# Editing a minibinder against ribosomal protein L6

The target was bacterial 50S ribosomal protein L6.

Target sequence: MGKISKKPISIPKDVEIEIIDEKIKVKGLLGALDYVCPKFIKIKKDDGHLRVEIEDQNNLEEKAMQGTATRLIENMLEGVTRGFEKRLQLVGIGFNAFVPQEGSLILNIGFSHPVKFKIPSGIKAGVEKGATITIKGIDKQLVGETAARIRQLRKPDVYKGKGIKYEDEEIRKKAMKKVVAPTA

Starting binder, 71 residues: SEEEALAAEIFQAVSKDYMKENGKPPSADEMSALLNAAFREAGIAERNRPGYVKRFVSMTEAYLEMLAEEQ

Here is the predicted structure of the unmutated complex.
């Protein structure tokens, strides 16, 4: 009997859940997402909760996928209610970012010409004080991927840390060798 | 700097307002004129205005190129 599920997932208020075969569709205020589960996973809705069940409790692959599916569904619920955000910081004199219109990001990041970046559908980009880029959306993976692609445009260098970093990222810089006088 | 952050916010606002009013981005010359006027009104240091204007006009040109490439 498949009895081991992770802790039940609470369904937020005002979220609609539809489960058809292997597909779960989640709809909230901010939008809708869906997910197609492996066949050995069953998702059941009971009393305002979701349970992710597997067929074989002794199968390590099924247990691993149970955890993955549980986390994905939790992310979908959070995404359609609150959304996700990543923040990037431009480090460097004269570096700026600009969102002229939804879907477009222009960056002056120390190259001879500004860099043009298309923002994927479902992502809202913003810029604070010309130097902090905000990436928002309901799809956690797409938000993270978009932020990573923007950071790749100019990763922080190891000398001055110039480039695009995650706001909470610590940049390890190379130490400059100092000429040390011989000790007496 | 605080001035550079203010200049960038002015640029964003000028671009947004123009787009809202006209349904298209300003040309490089229009943006230059708009920024010079806005920077003067906001008290951006006169010696720094040419550098900011050049930078933000270049970014506007990049966006115009992006739009043309989508055709």
């Amino acid at each position: 009997m498949g009895k081991i599920s992770k802790k039940p997932i609470s369904i937020p208020k005002d979220v609609e859940i539809e489960i058809i075969d292997e597909k779960i569709k989640v709809k909230g205020l901010l939008g809708a997402l869906d997910y197609v589960c492996p066949k050995f996973i069953k998702i059941k809705k009971d009393d305002g909760h979701l349970r992710v069940e597997i067929e074989d409790q002794n199968n390590l692959e099924e247990k691993a996928m149970q955890g993955t599916a549980t986390r994905l569904i939790e992310n979908m619920l959070e995404g359609v209610t609150r959304g996700f955000e990543k923040r990037l910081q431009l480090v460097g004199i004269g570096f700026n970012a600009f969102v002229p219109q939804e879907g477009s990001l222009i960056l002056n990041i120390g190259f001879s010409h500004p860099v043009k970046f298309k923002i994927p559908s479902g992502i809202k980009a913003g810029v604070e004080k010309g130097a902090t880029i905000t990436i928002k959306g309901i799809d956690k993976q797409l938000v993270g991927e978009t932020a990573a692609r923007i950071r790749q445009l100019r990763k922080p260098d190891v000398y001055k840390g110039k480039g695009i970093k995650y706001e909470d990222e610590e940049i390890r810089k190379k130490a400059m060798k100092k000429v040390v006088a011989p000790t007496a | 700097s605080e001035e550079e952050a203010l200049a960038a916010e002015i640029f964003q606002a000028v671009s947004k307002d123009y787009m809202k009013e006209n349904g298209k981005p300003p040309s490089a010359d229009e943006m230059s004129a708009l920024l010079n006027a806005a920077f003067r009104e906001a008290g951006i240091a006169e010696r720094n205005r040419p550098g900011y204007v050049k930078r933000f006009v270049s970014m506007t040109e990049a966006y115009l190129e992006m739009l043309a490439e989508e055709q």

All structures and binding outcomes here were computed, and none was measured.

## Round 1: F11L+F39Y+R55M+S58G

Honestly, F11L+F39Y+R55M+S58G looked like a step backward in predicted binding. The variant could not be placed reliably on the target, so its contacts were unknown. In the starting binder, F11 on helix 1 rested against target F98, and R55 on helix 3 met target G94 and hydrogen-bonded to N96. Binder S58 only grazed target P114, and F39 had no lasting contact. Methionine cannot donate arginine's hydrogen bond, and glycine can weaken a helix, so either might have contributed. The starting design remained the current lead.

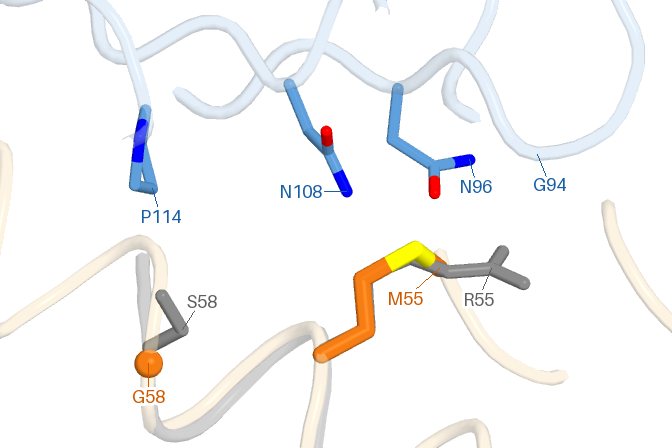
R55M and S58G overlaid on the earlier pose near target G94, N96, N108 and P114, with old side chains gray, new ones orange and target residues blue. The close-ups each come from a single predicted structure, whose polar contacts are dashed; the text goes by what most predictions agree on, which may be fewer bonds.

## Round 2: F11L

F11L alone was a predicted loss for binding. Leucine kept the position hydrophobic but removed the aromatic ring that had met target F98, and no dependable binding mode emerged. In this setting, the smaller side chain may have covered too little of F98. The edit was not adopted.

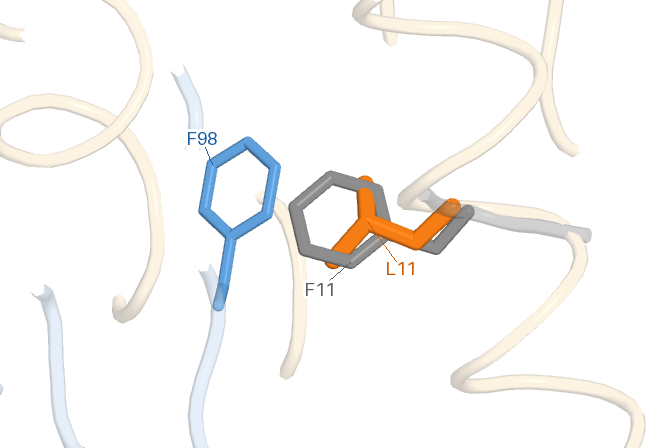
F11L overlaid on the earlier pose beside target F98.

## Round 3: A8D+E9D+Q12V

A8D+E9D+Q12V was computed to be unfavorable for binding and was dropped. On helix 1, A8 had brushed target N96, K129 and G130, E9 had leaned on K129, and Q12 had no consistent partner. Aspartate is shorter than glutamate, and both aspartate and valine form helices relatively poorly. That could explain why the variant's placement became uncertain.

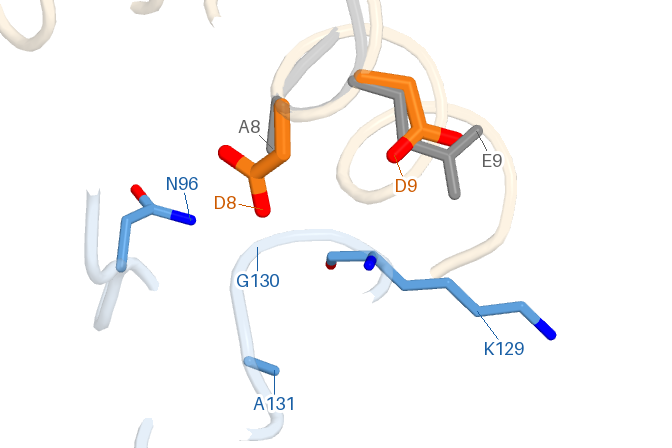
E9D and A8D overlaid on the earlier pose near target N96, K129, G130 and A131.

## Round 4: M19K+Y63M+E65Q+M66S

With M19K+Y63M+E65Q+M66S, the binder's modelled hold on the target loosened. Binder M19 had touched target Q101. On helix 3, Y63 had covered target P100, S104 and I106 and hydrogen-bonded to Q101, while E65 formed a salt bridge with K116 and M66 lay across S104 and K116 through K118. The variant gave up a ring, a negative charge and a long nonpolar chain together, plausibly costing it a defined position. It was discarded.

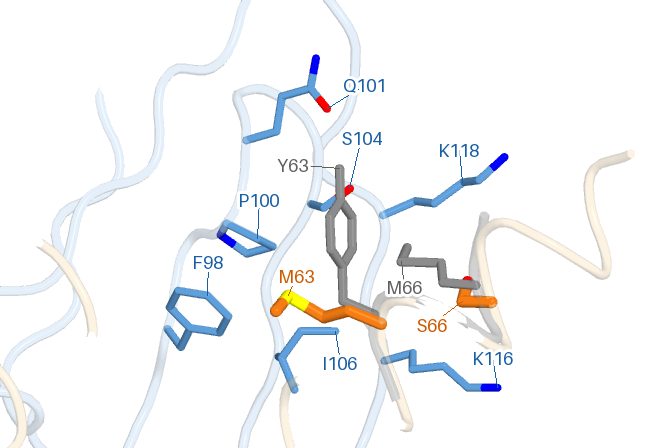
Y63M and M66S overlaid on the earlier pose near target P100, Q101, S104, I106, K116 and K118.

## Round 5: E4D+F56I+E69Y+E70R

The E4D+F56I+E69Y+E70R mutant looked like a setback in the predictions and was not kept. Binder E4 had hydrogen-bonded to the backbone of target G94, and F56 had skimmed N96. Binder E69 and E70 had formed salt bridges with target K116 and K118, respectively. No clear arrangement was found, perhaps because both acids were gone and arginine put a positive charge near a lysine.

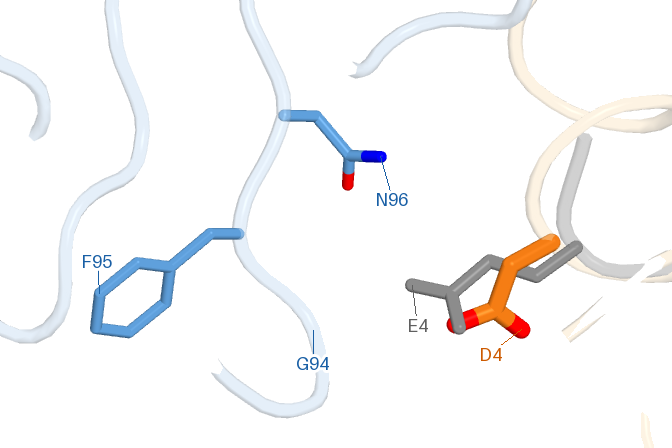
E4D overlaid on the earlier pose near target G94, F95 and N96.

## Round 6: A8E+Q12E+A62V

A8E+Q12E+A62V counted as a loss for predicted binding, and the current lead stood. The first two edits added acids to helix 1 where contact had been faint or absent. Binder A62 had sat against target P114 and K116, where a branched valine might have been too bulky. With the variant's position unresolved, that remained a guess.

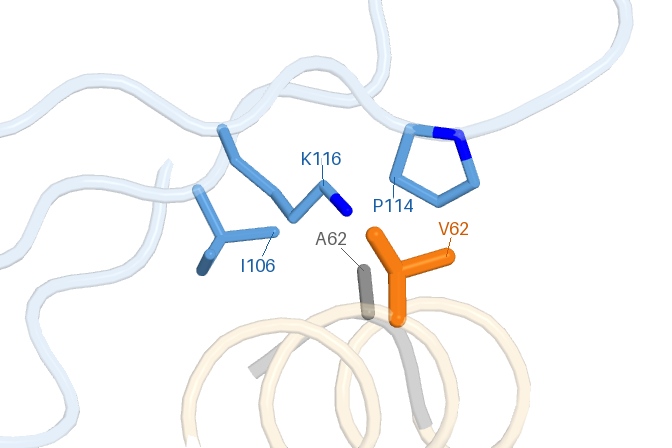
A62V overlaid on the earlier pose near target I106, P114 and K116.

## Round 7: E9D+F11L+S27T+R55K

The predicted verdict on E9D+F11L+S27T+R55K was unfavorable. The edits shortened the binder side chains facing target K129, F98 and N96, while S27 lay in a loop without regular target contact. Lysine kept the charge of R55 but lacked its broad hydrogen-bonding tip. Since F11L had already fared worse alone, the uncertain docking could not be pinned on lysine. The set was dropped.

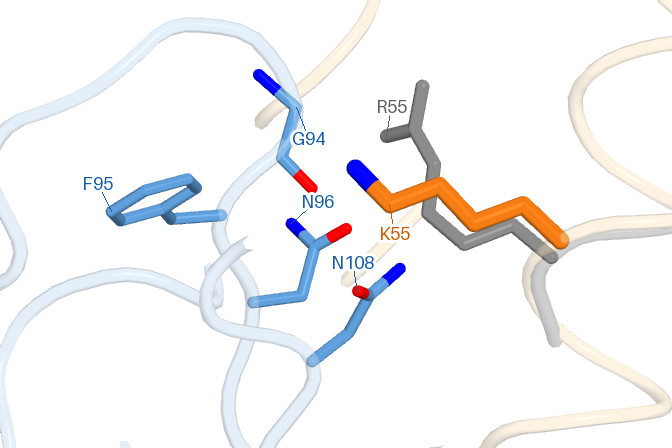
R55K overlaid on the earlier pose near target G94, F95, N96 and N108.

## Round 8: A5V+Q12R+Y63M

With A5V+Q12R+Y63M, the binder's computed hold weakened, and no trustworthy complex emerged. Binder A5 had nestled against target K129, which valine might have crowded, and Q12R added a charge to helix 1. Methionine at binder position 63 had neither tyrosine's ring for target P100 and I106 nor its hydroxyl. None of these edits was carried forward.

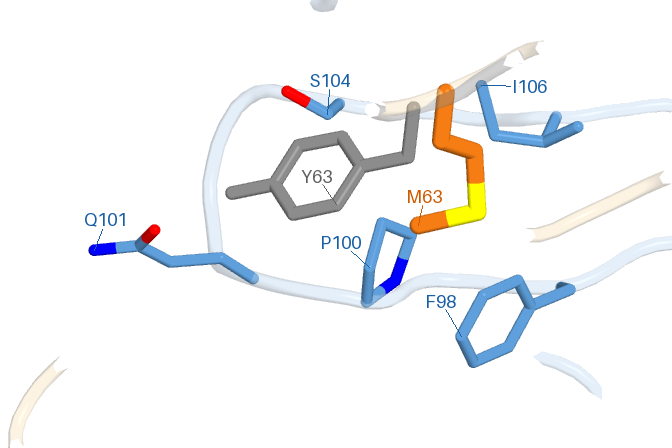
Y63M overlaid on the earlier pose near target F98, P100, Q101, S104 and I106.

## Round 9: R55H

Honestly, R55H looked like a step backward for modelled binding, and it was rejected. Histidine can form hydrogen bonds, but it is shorter than arginine and usually neutral. The variant had no convincing placement, suggesting that this position needed arginine's reach and shape to engage target G94 and N96.

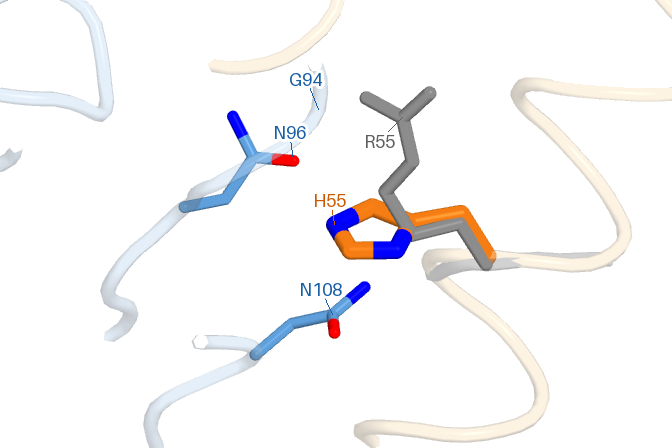
R55H overlaid on the earlier pose near target G94, N96 and N108.

## Round 10: E4F+M59L+A62I+E70K

E4F+M59L+A62I+E70K was an expected loss for binding and was set aside. Binder M59 had fitted among target N96 through F98, I106 through N108, and P114, a surface that branched leucine might follow less well. Isoleucine added bulk beside P114, E4F removed the group that bonded to target G94, and E70K reversed the charge facing K118. Any of these could have left the binding mode undefined.

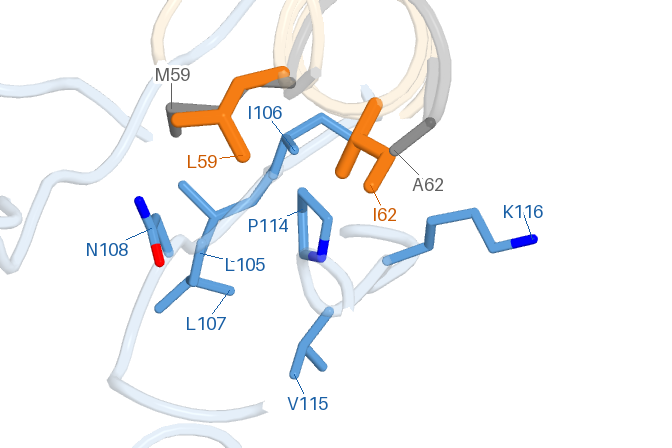
M59L and A62I overlaid on the earlier pose near target I106, L107, N108, P114 and K116.

## Round 11: E9S+R55Y+F56Y+Y63V

E9S+R55Y+F56Y+Y63V came out as unfavorable for predicted binding. Smaller binder side chains now stood at the positions facing target K129 and P100, and tyrosines replaced both R55 and F56 near target N96. The variant could not be located with any certainty, possibly because it disturbed several patches at once. The current lead was retained.

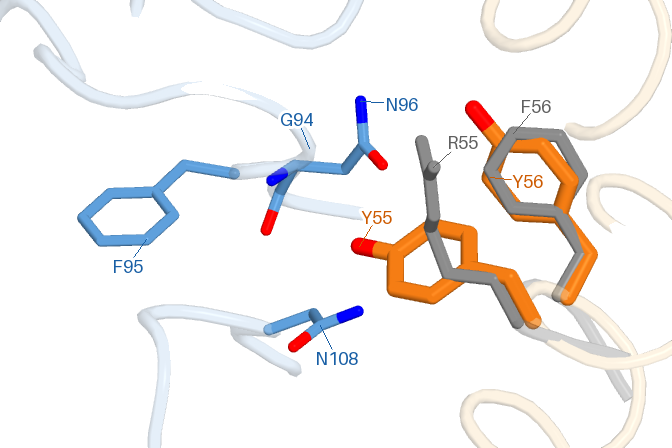
R55Y and F56Y overlaid on the earlier pose near target G94, F95, N96 and N108.

## Round 12: E4P

With E4P, the binder's predicted grip slackened, and its placement became unreliable. Proline has no carboxylate to accept a hydrogen bond from the backbone of target G94, and it constrains the start of helix 1. Either effect might have been responsible, and the edit was dropped.

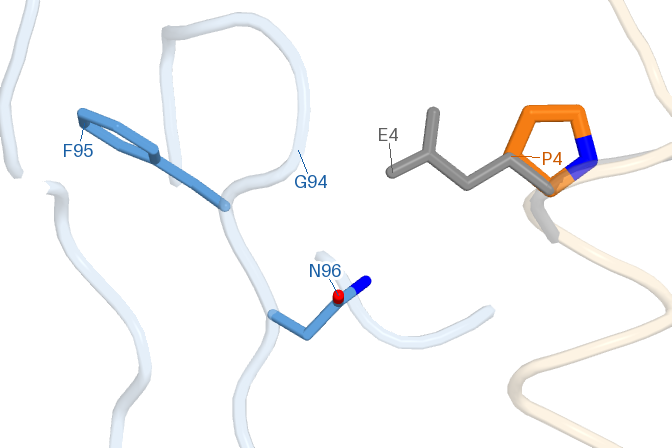
E4P overlaid on the earlier pose near target G94, F95 and N96.

## Round 13: Y63V

The Y63V mutant looked like a step down in computed binding, with no settled position on the target. Valine was probably too short to span target P100, S104 and I106, and its side chain could not hydrogen-bond to Q101. As a lone edit, it pointed directly to the value of tyrosine here. The starting design was still the current lead.

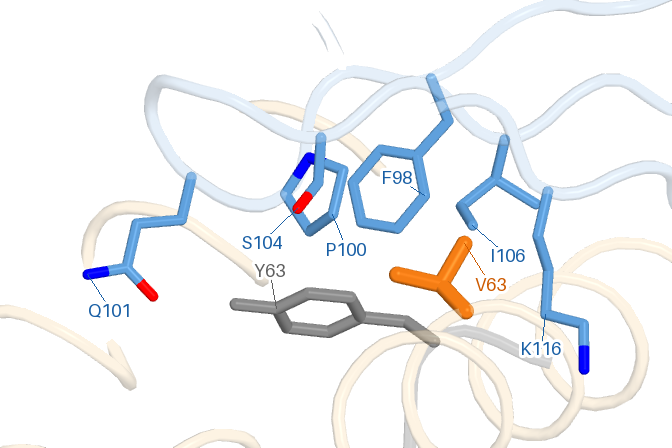
Y63V overlaid on the earlier pose near target P100, Q101, S104 and I106.

## Round 14: F11L+S15H+M19R

F11L+S15H+M19R was a predicted gain for binding and became the current lead. Binder L11 still met target F98. Where S15 had touched only F98, H15 also lay against target P100 and hydrogen-bonded to its backbone. R19 kept methionine's contact with target Q101 and added hydrogen bonds to that residue and the P100 backbone. Elsewhere, binder S58 settled against target P114, and M66 lost touch with S104.

Because F11L had fared worse alone, the gain plausibly came from histidine and arginine reaching the exposed polar groups of this target loop. Their individual shares were unknown.

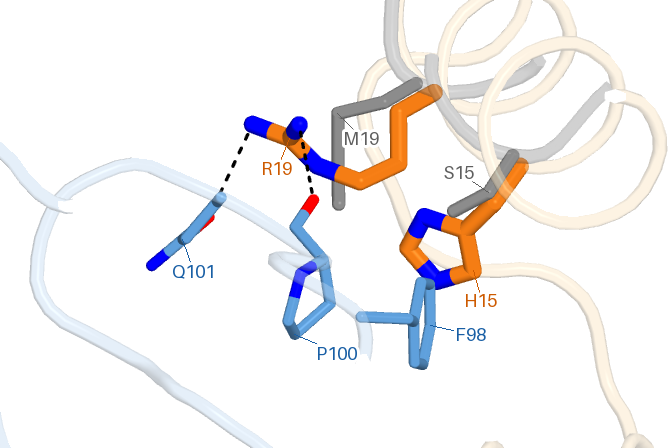
S15H and M19R beside target F98, P100 and Q101.

## Round 15: A5G

The modelled effect of A5G on binding was favorable. Alanine had pressed against target K129, whereas glycine hardly reached it. However, binder E9 gained a hydrogen bond to the K129 backbone, and E4 gained one to target N96. Binder M66 returned to target S104, while S58 left P114. Removing the methyl group may have let helix 1 sit closer, outweighing glycine's usual cost in a helix. A5G joined the current lead.

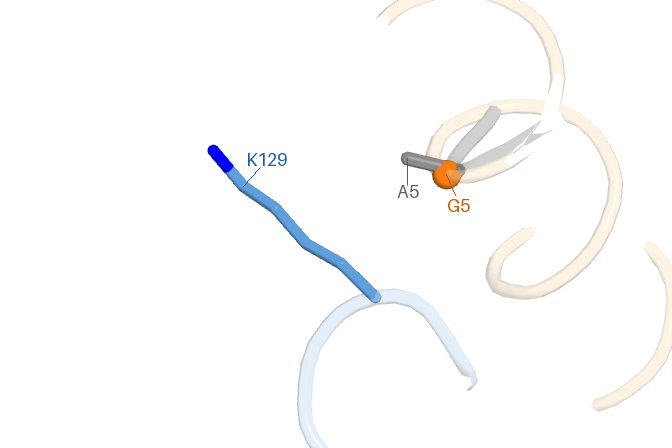
A5G beside target K129.

## Round 16: L6E+S27T+L34A+T60H

With L6E+S27T+L34A+T60H, the binder's predicted hold tightened, and this variant became the current lead. Binder positions 6 (helix 1), 27 (a loop) and 34 (helix 2) had no persistent target contact before or after. On helix 3, T60 had by then been resting on target F98, which H60 only grazed. The contacts did not explain the gain.

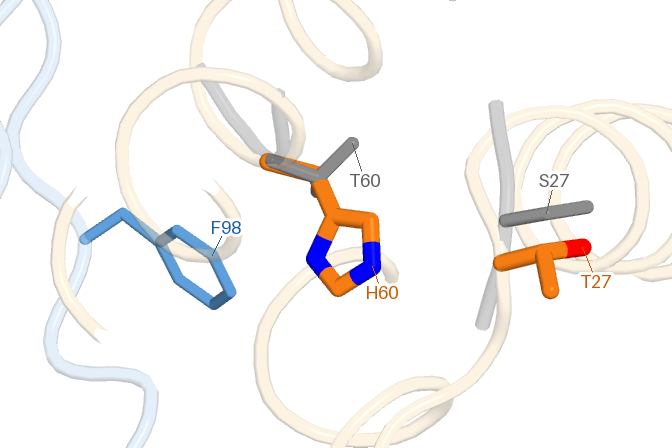
T60H and S27T, with target F98 drawn.

## Round 17: Q12R+R55Y+F56Y+M66E

Honestly, Q12R+R55Y+F56Y+M66E looked like a long step backward in predicted binding. In the current lead, Q12 now touched target F98 and hydrogen-bonded to the V99 backbone. Binder R55 met target G94 and N108 and bonded to N96, F56 leaned on N96, and M66 lay along S104, K116 and K118. Changing all of these probably disrupted both polar anchoring and nonpolar packing. The variant had no credible placement and was discarded.

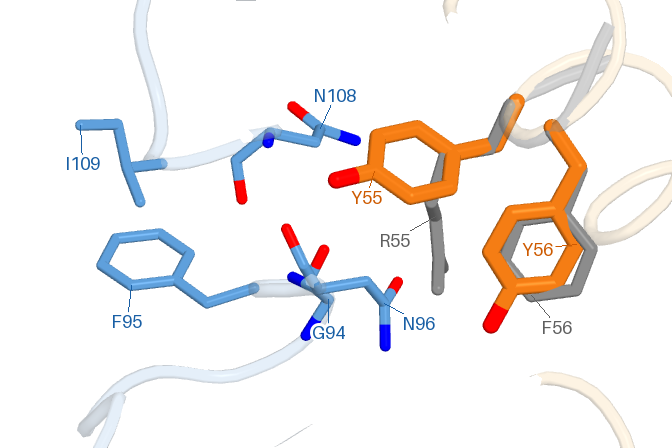
R55Y and F56Y overlaid on the earlier pose near target G94, N96, N108 and I109.

## Round 18: R55L+H60R+E70M

R55L+H60R+E70M was a large computed loss for binding. Leucine could not replace the hydrogen bond from binder R55 to target N96, nor methionine the salt bridge from E70 to target K118. H60R also put a long, charged chain near target F98. The missing polar links were a plausible reason why no reliable complex was found, and the current lead stayed.

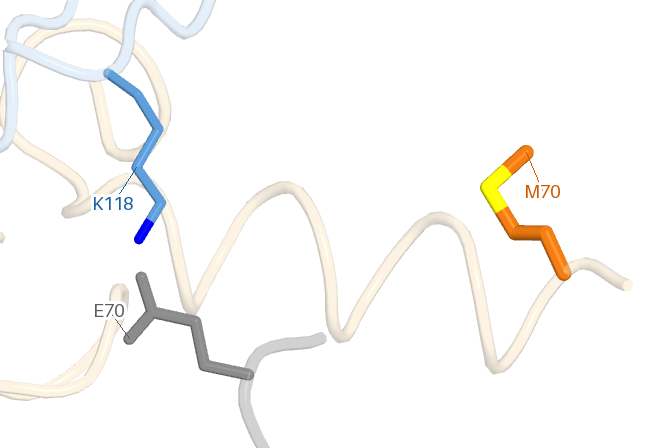
E70M overlaid on the earlier pose beside target K118.

## The resulting design

The best design overall came from round 16 and carried A5G+L6E+F11L+S15H+M19R+S27T+L34A+T60H. Its predicted binding was far better than that of the start, and its interface was modelled with confidence.

Final sequence: SEEEGEAAEILQAVHKDYRKENGKPPTADEMSAALNAAFREAGIAERNRPGYVKRFVSMHEAYLEMLAEEQ

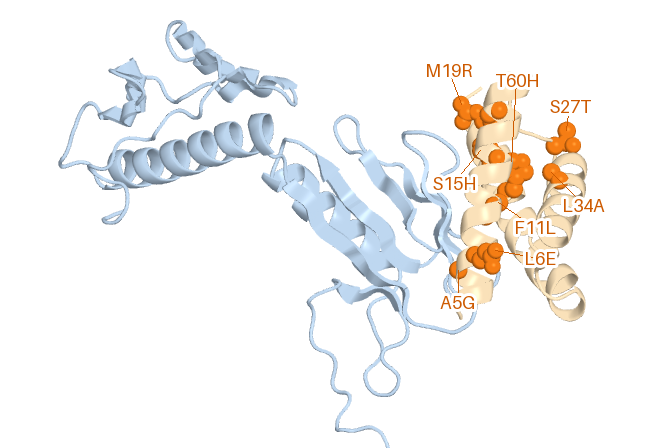
The whole final complex, with the target pale blue, the binder pale orange and the side chains that differ from the start as orange spheres.

## What this target wants from a binder

On binder helix 3, the predictions favored long, polar R55 at target N96 and aromatic Y63 over target P100, S104 and I106, bonded to Q101. Single edits supported both choices. The best design also kept flexible M59 and M66 and small A62 against the target's strands, with acidic E65, E69 and E70 facing target K116 and K118. Those positions were changed only in groups, so their individual importance was less certain.

On binder helix 1, the predictions favored tiny G5 near target K129, flanked by E4 and E9 bonding to target N96 and the K129 backbone. They also favored hydrogen-bonding side chains along target V99 through Q101, supplied by Q12, H15 and R19, with a hydrophobic residue at position 11 against target F98.

The predictions argued against replacing binder R55, shrinking Y63, placing proline at position 4, or using leucine at position 11 without H15 and R19. More tentatively, they disfavored adding bulk at position 62 and removing or reversing the negative charges opposite the target's lysines.